Target: bacterial translation initiation factor IF-1.

Target sequence: MPLKVQGKVIEALADSTFRVLLEENNSEILAYVAGRLRMNKIKILPGDTVVVEINSLSDKRGRIVYRGRMK

Starting nanobody, numbered sequentially along the chain: QVQLQESGGGLVQAGGSLRLSCAASRSSISGYTMNWYRQPPGMQRELVATIAFSGVTRYADSVKGRFTISRDRARNTVYLQMNSLKPEDTGVYYCNAKYLDVRTLETLDYWGQGTQVTVSS

Predicted starting complex, target first:
């Protein structure tokens, strides 16, 4: 099961990708926006809090699955 | 590679203010996410504040509203303005530069030597 972790978007990059700072360990990852968010036209901006799906805390890539704080 | 040197620490009474500086050399800090960490006595090092290349900031809950991180790109320096200091803010404060290369996924992680902050009651 992938992990869901909270992070803060610190930079918008090309192709709906973002540099995200993970709150758990303050590491940076490259994260892309999940298709469901794109289909619903959810905008992700620098400063936003997001939930990122990763396989482990050592990953350098992840998937943004929600804009907001974890519940 | 960048070298980081902190300054501005010292002894201050509770309720007082200090401004920490982190001077960078050998390379520009442009493009880096810059952080302040602190290590209180007998505790693990903890994140205090972050300023990304974009200007996005993040603060630990314990310092929100009291501390402000800023960057002077022309002086290649990062600051931490610490107001309304409390004894629990006592610790060694470290400047840190982080970078994720999005092409190679390599991470770079540079640390200063630390500056002591002591807040007396």
């Amino acid at each position: 099961m992938p992990l869901k972790v909270q992070g803060k978007v610190i930079e918008a990059l090309a192709d709906s990708t973002f540099r995200v700072l993970l709150e758990e360990n303050n590491s940076e990852i490259l994260a892309y926006v999940a298709g469901r968010l794109r289909m619903n036209k959810i905008k992700i901006l620098p400063g936003d809090t997001v939930v990122v799906e990763i396989n482990s805390l050592s990953d350098k890539r992840g998937r943004i699955v929600y804009r907001g704080r974890m519940k | 590679q960048v070298q980081l040197q902190e300054s501005g620490g010292g002894l201050v009474q509770a309720g007082g203010s200090l401004r920490l500086s982190c001077a960078a050399s050998r390379s520009s800090i442009s493009g880096y996410t810059m952080n302040w960490y602190r290590q209180p006595p007998g505790m693990q090092r903890e994140l205090v504040a972050t300023i990304a290349f974009s200007g996005v900031t993040r603060y630990a809950d314990s310092v929100k509203g009291r501390f402000t991180i800023s960057r002077d790109r022309a002086r290649n320096t990062v600051y931490l303005q610490m107001n309304s200091l409390k004894p629990e803010d006592t610790g060694v404060y470290y400047c840190n530069a982080k970078y994720l290369d999005v092409r190679t996924l390599e991470t770079l992680d540079y640390w200063g030597q630390g500056t002591q902050v002591t807040v007396s009651s």

Every structure and binding outcome here comes from computational prediction, and none has been measured.

## Variant 1: Ala52 to Phe

Changing the nanobody's Ala52 to Phe, in CDR2, is predicted to be harmful. The mutation swaps a methyl group for a bulky aromatic ring. Neither the starting design nor the variant docks reliably on the target, so no particular contact can be blamed. The starting design remains the baseline.

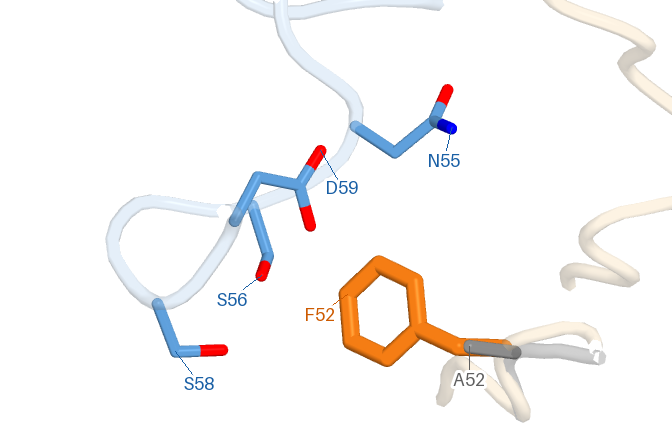
Ala52 to Phe, with the old binder overlaid on the new pose, showing the old side chain in gray, the new one in orange and target Asn55, Ser56, Ser58 and Asp59 in blue. Only one of the repeated predictions is pictured each time, with dashes for its possible hydrogen bonds; a bond that most other predictions lack is treated as absent in the text.

## Variant 2: Ala52 to Asn, Thr57 to Ser, Thr107 to Ser

Ala52 to Asn and Thr57 to Ser in CDR2, together with Thr107 to Ser in CDR3, are predicted to be harmful. One position gains a polar amide, while two lose a methyl group and keep their hydroxyl. The binding mode stays uncertain, and the three effects cannot be separated. All three mutations are dropped.

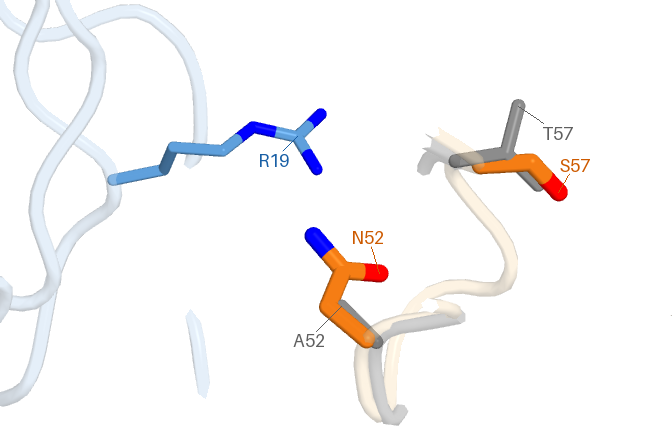
Ala52 to Asn and Thr57 to Ser near target Arg19, with the old binder overlaid on the new pose.

## Variant 3: Thr33 to Leu

In CDR1, Thr33 to Leu comes out as harmful in the prediction. Leucine is larger and more hydrophobic, and it lacks threonine's hydrogen-bonding hydroxyl. Without a dependable pose, it is unclear which difference matters. Thr33 stays.

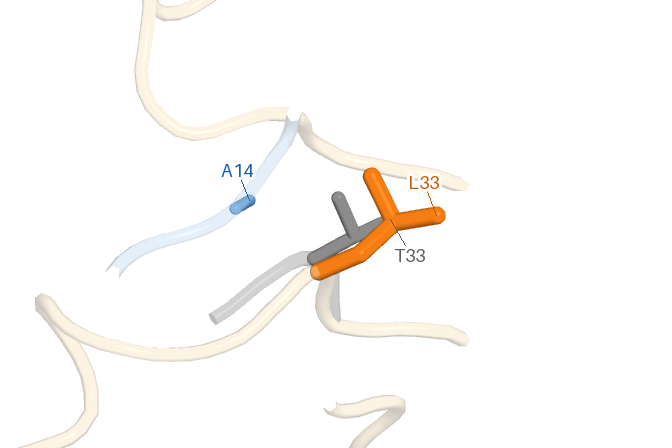
Thr33 to Leu near target Ala14, with the old binder overlaid on the new pose.

## Variant 4: Thr107 to Ile

The CDR3 mutation Thr107 to Ile is predicted to be harmful. It preserves the branched shape but replaces the hydroxyl with hydrocarbon. The nanobody's placement is still unresolved, so contacts offer no explanation, and the baseline is unchanged.

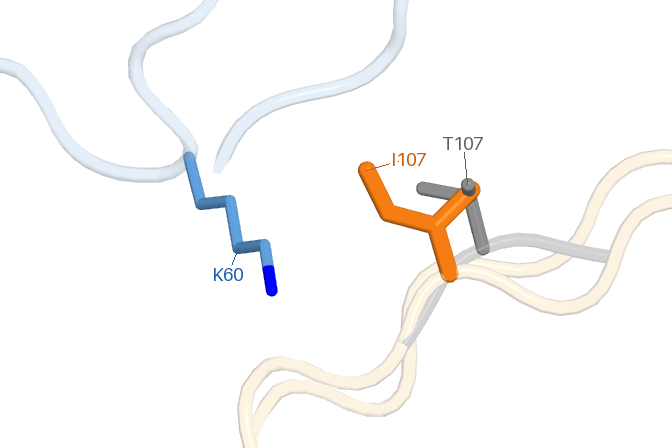
Thr107 to Ile beside target Lys60.

## Variant 5: Arg58 to Ser, Leu100 to Ile, Thr107 to Asp

For Arg58 to Ser in CDR2, combined with Leu100 to Ile and Thr107 to Asp in CDR3, the predicted effect is harmful. The set removes a positive charge, adds a negative one and moves a hydrophobic branch closer to the backbone. No trustworthy complex emerges to show which change is responsible, and none is kept.

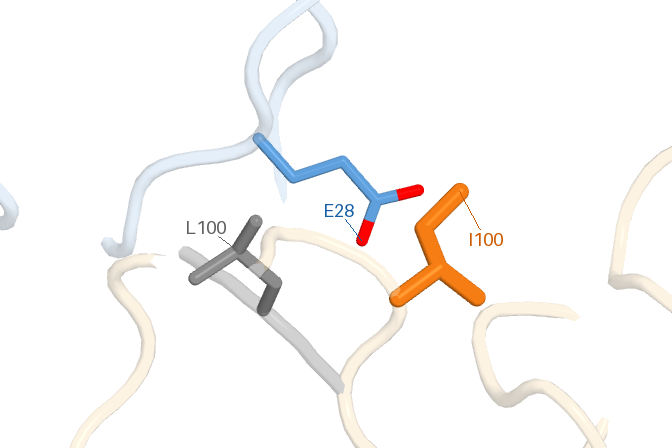
Leu100 to Ile near target Glu28, with the old binder overlaid on the new pose.

## Variant 6: Val102 to Pro

Val102 to Pro, in CDR3, is predicted to be harmless, leaving the design about level with the baseline. Proline restricts the backbone and removes its amide hydrogen, but any stiffening of the loop fails to settle the nanobody on the target. With nothing gained, the baseline keeps valine.

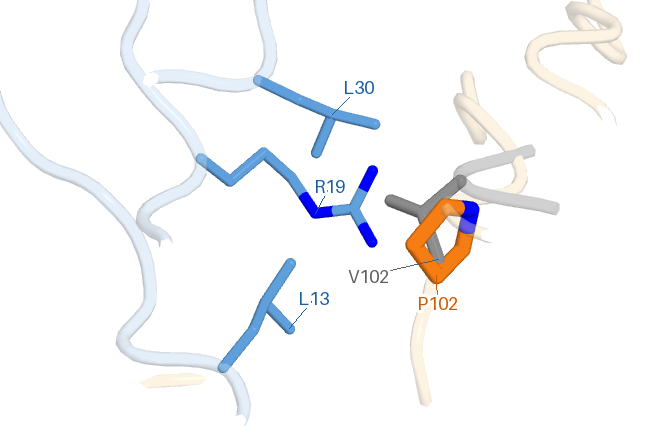
Val102 to Pro with target Leu13, Arg19 and Leu30.

## Variant 7: Leu105 to Trp

Mutating Leu105 to Trp in CDR3 is predicted to be harmful. The indole offers more hydrophobic surface, but it is also wider and more rigid than leucine. A poorer fit is possible, although the docking is too uncertain to show one. Leu105 is retained.

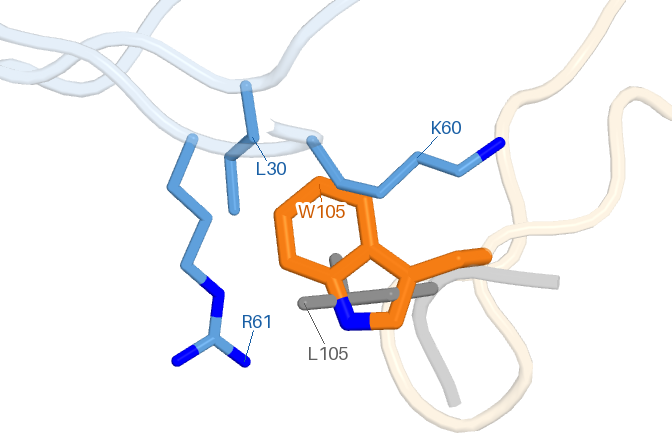
Leu105 to Trp with target Leu30, Lys60 and Arg61.

## Variant 8: Leu100 to Asn

The prediction for Leu100 to Asn, also in CDR3, is harmful. Asparagine has roughly leucine's shape with a polar end, so the loss of hydrophobic character may be the cost. No reliable contacts are available to check that inference, and the mutation is discarded.

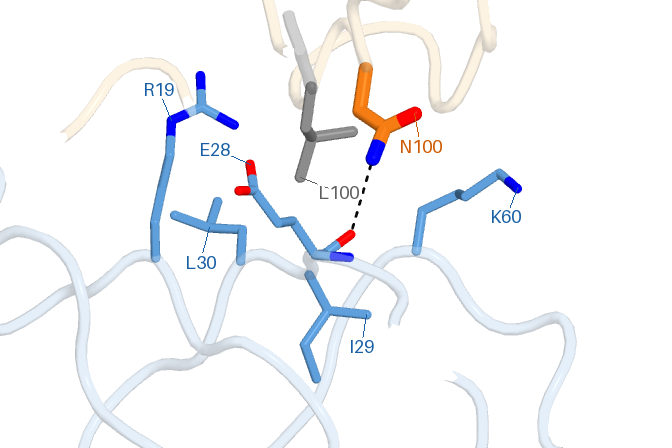
Leu100 to Asn among target Arg19, Glu28, Ile29, Leu30 and Lys60.

## Variant 9: Thr50 to Asn, Ser54 to Thr, Tyr99 to Asp

Thr50 to Asn and Ser54 to Thr in CDR2, along with Tyr99 to Asp in CDR3, are together predicted to be harmful. The first two exchange one polar group for another, and the third replaces an aromatic ring with a short acid. The pose remains undefined and no single mutation can be faulted. The starting design is still the baseline.

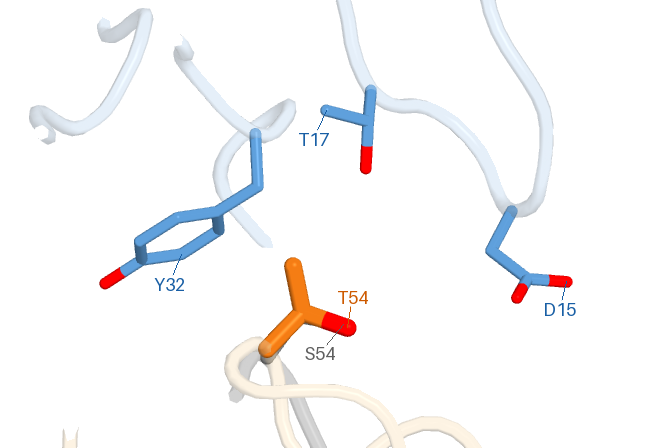
Ser54 to Thr near target Asp15, Thr17 and Tyr32, with the old binder overlaid on the new pose.

## Variant 10: Val56 to Tyr

Val56 to Tyr, in CDR2, is predicted to be very helpful. The nanobody now adopts a well-defined pose, in which Tyr56 lies against target Lys8 and Leu21, both in strands. A broad ring suits this surface, since it can cover the hydrocarbon stem of a lysine and the tip of a leucine at once. That reach probably helps anchor CDR2. This variant becomes the baseline.

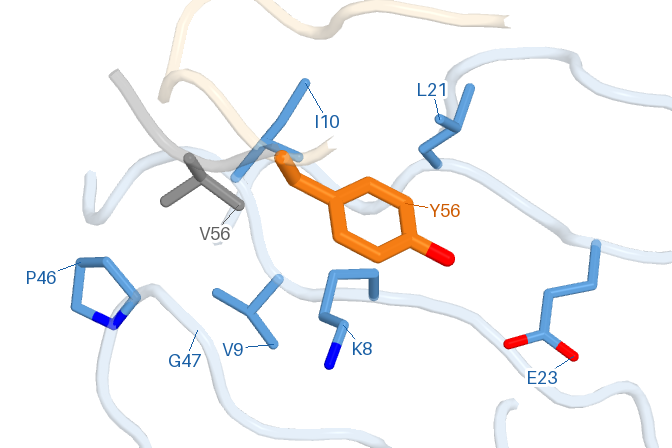
Val56 to Tyr among target residues including Lys8, Ile10, Leu21 and Glu23.

## Variant 11: Tyr56 to His

Replacing Tyr56 with His is predicted to be very harmful. Histidine still rests on target Lys8 but loses Leu21. Its ring is smaller and more polar, which suggests that aromatic character alone is insufficient and that the side chain needs enough nonpolar surface to span both partners. Tyr56 stays.

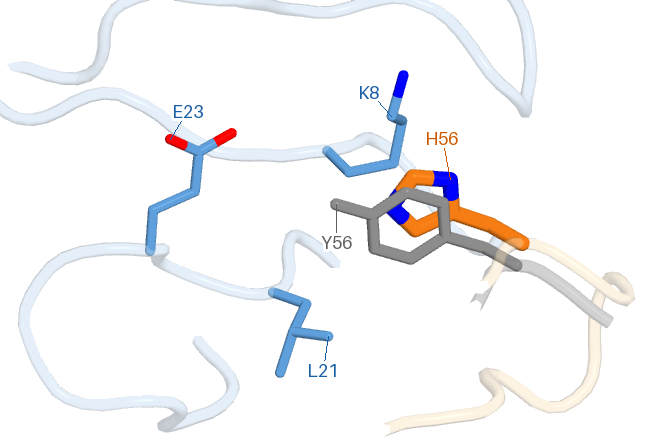
Tyr56 to His with target Lys8, Leu21 and Glu23.

## Variant 12: Phe53 to Ser

In CDR2, Phe53 to Ser is predicted to be helpful. The phenylalanine leans on target Glu11, whereas the serine only grazes target Ile10. A large hydrophobic ring is a poor partner for a carboxylate that favors water, so removing it may relieve a mismatch or let the loop sit closer. Consistent with the latter, Tyr56 now also touches target Ile10. Ser53 joins Tyr56 in the baseline.

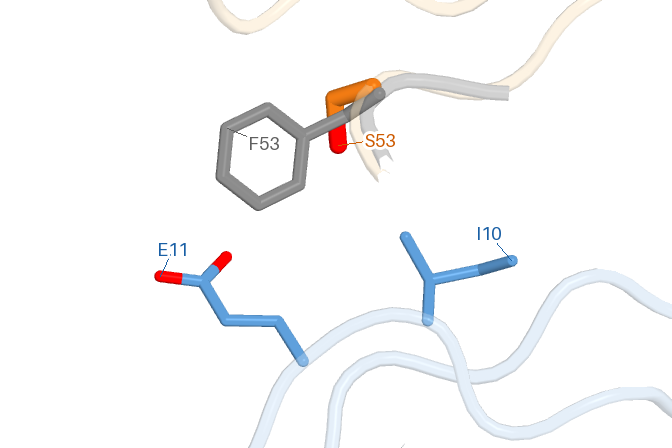
Phe53 to Ser beside target Ile10 and Glu11.

## Variant 13: Tyr56 to Val

Reverting Tyr56 to Val, with Ser53 in place, is predicted to be very harmful. Valine keeps target Lys8 and Ile10 and picks up Pro46 and Gly47, but it loses Leu21.

The rest of the interface shifts too. Binder Ser54 trades its packing against target Ile10 for a hydrogen bond to that residue's backbone, and the backbone of binder Thr57 bonds to target Lys8. Meanwhile, binder Thr50 loses its hydrogen bond to target Asn26, and binder Tyr99 comes away from target Arg19. The new contacts evidently do not compensate. Both histidine and valine miss Leu21, which points to that contact as part of tyrosine's advantage. The baseline keeps Tyr56.

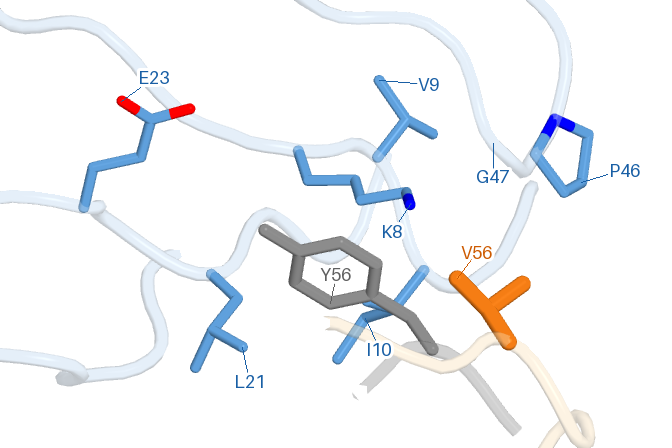
Tyr56 to Val among target residues including Lys8, Ile10, Leu21, Pro46 and Gly47.

## Variant 14: Ala52 to Asp, Tyr99 to Phe, Val102 to Ile

The combination of Ala52 to Asp, Tyr99 to Phe and Val102 to Ile is predicted to be very harmful. In the baseline, Ala52 sits against target Ile10, Tyr99 against Arg19, and Val102 against Leu13 and Leu30. The variant no longer docks reliably. Putting a charge next to the hydrophobic Ile10 is a plausible cause, but the two milder CDR3 changes cannot be excluded. The set is dropped.

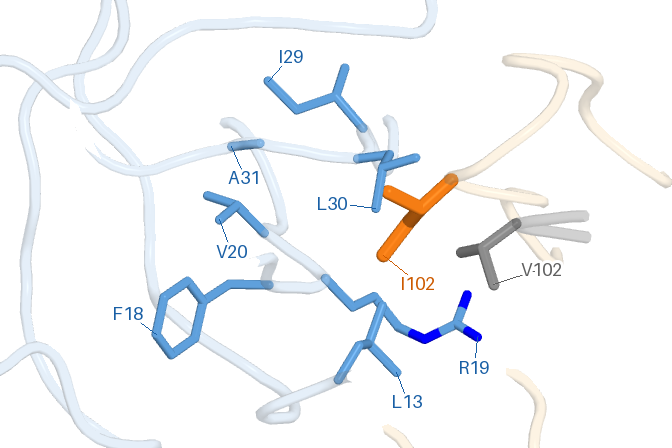
Val102 to Ile near target residues including Leu13, Arg19 and Leu30, with the variant overlaid on the earlier design's pose.

## Variant 15: Tyr99 to Glu

For Tyr99 to Glu in CDR3, the predicted effect is very harmful. This is despite a salt bridge to target Arg19, which replaces the tyrosine's packing against it. Arg19 also gains a hydrogen bond from the backbone of binder Gly31 and a contact with binder Val102.

However, CDR3 loses two backbone hydrogen bonds, from binder Leu100 to target Arg19 and from binder Leu105 to target Lys60. Tyr56 also slips off target Ile10. The salt bridge may be drawing the loop or Arg19 out of a better arrangement. Tyr99 remains in the baseline.

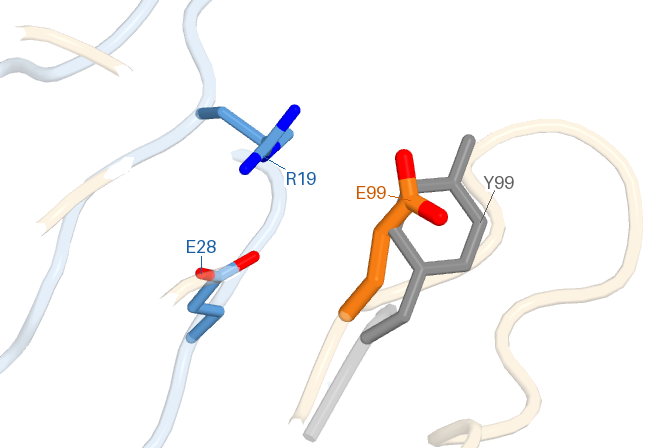
Tyr99 to Glu with target Arg19 and Glu28.

## Variant 16: Thr33 to Gly, Ala52 to Ser, Tyr56 to Arg

Together, Thr33 to Gly, Ala52 to Ser and Tyr56 to Arg are predicted to be very harmful. The defined pose is lost. Glycine cannot make Thr33's side-chain hydrogen bond to target Glu28, and serine brings a polar group to where Ala52 meets target Ile10. Arginine puts a positive charge in place of the ring covering target Lys8, Ile10 and Leu21. Any of these could contribute, and none is carried forward.

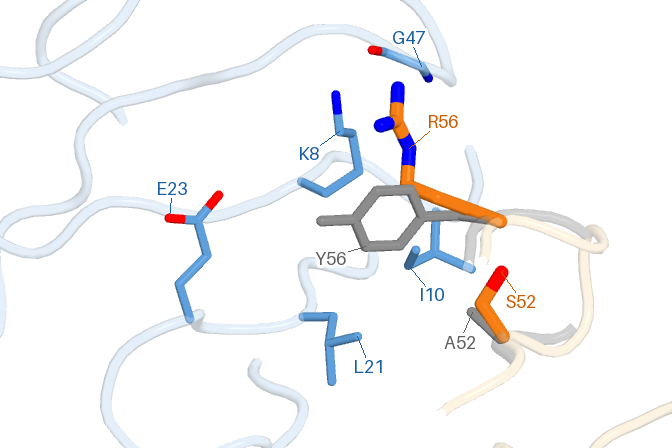
Tyr56 to Arg and Ala52 to Ser near target Lys8, Ile10, Leu21, Glu23 and Gly47, with the variant overlaid on the earlier design's pose.

## Variant 17: Lys98 to Arg, Tyr99 to Arg, Val102 to Ile

Three CDR3 mutations, Lys98 to Arg, Tyr99 to Arg and Val102 to Ile, are jointly predicted to be helpful. Lys98 only brushes target Asn26, while Arg98 hydrogen bonds to its backbone. Arg99 sits close to target Arg19, a pairing of like charges that would normally be unfavorable. Ile102 keeps target Leu13 but loses Leu30. Elsewhere, binder Thr33 gains packing against target Leu21, and Tyr56 gives up target Ile10 while holding Lys8 and Leu21.

The new hydrogen bond is a plausible benefit, but no mutation is isolated, and the contacts do not explain why Arg99 is tolerated. All three enter the baseline.

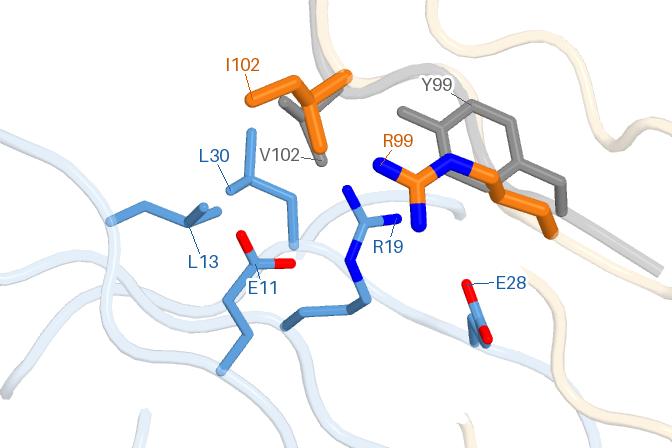
Val102 to Ile and Tyr99 to Arg with target Glu11, Leu13, Arg19, Glu28 and Leu30.

## The best design and what the target favors

Variant 17 is the best design overall. It carries Phe53 to Ser, Val56 to Tyr, Lys98 to Arg, Tyr99 to Arg and Val102 to Ile. It is predicted to bind far better than the starting nanobody, and its interface is modelled with confidence.

Final sequence: QVQLQESGGGLVQAGGSLRLSCAASRSSISGYTMNWYRQPPGMQRELVATIASSGYTRYADSVKGRFTISRDRARNTVYLQMNSLKPEDTGVYYCNARRLDIRTLETLDYWGQGTQVTVSS

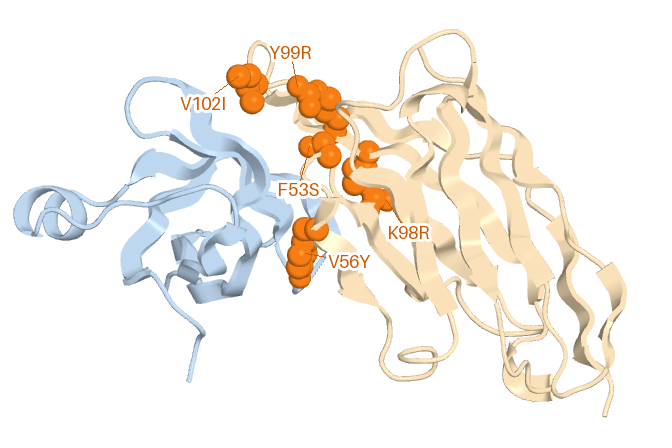
The whole final complex, with the target in pale blue, the binder in pale orange and the side chains that differ from the start as orange spheres.

The predictions most clearly favor a large aromatic side chain at binder position 56, with tyrosine spanning target Lys8 and Leu21. Nearby they favor small residues: Ala52 and Ser54 fit against target Ile10, and serine does better than phenylalanine at 53.

The middle of the modelled interface is polar. Binder Asn35, Thr50 and Arg98 hydrogen bond to target Asn26, with framework Leu47 packed against it. Binder Thr33 bonds to target Glu28 and touches Leu21, while binder Arg58 lies along target Glu23 and bonds to its backbone.

CDR3 supplies aliphatic side chains and backbone hydrogen bonds. Leu100 covers target Glu28, Ile29, Leu30 and Lys60, and its backbone bonds to Arg19 and Glu28. Ile102 meets target Leu13, and Leu105 lies against target Leu30, Lys60 and Arg61. Both Thr107 and the Leu105 backbone bond to Lys60.

The predictions argue against histidine or valine at 56 and against glutamate at 99, even though it pairs with target Arg19. More tentatively, they disfavor Leu33, Phe52, Asn100, Trp105 and Ile107, each tested alone only before a reliable pose existed. Overall, they favor hydrophobic cover for the target's exposed strands and intact CDR3 backbone hydrogen bonds over simple matching of charges.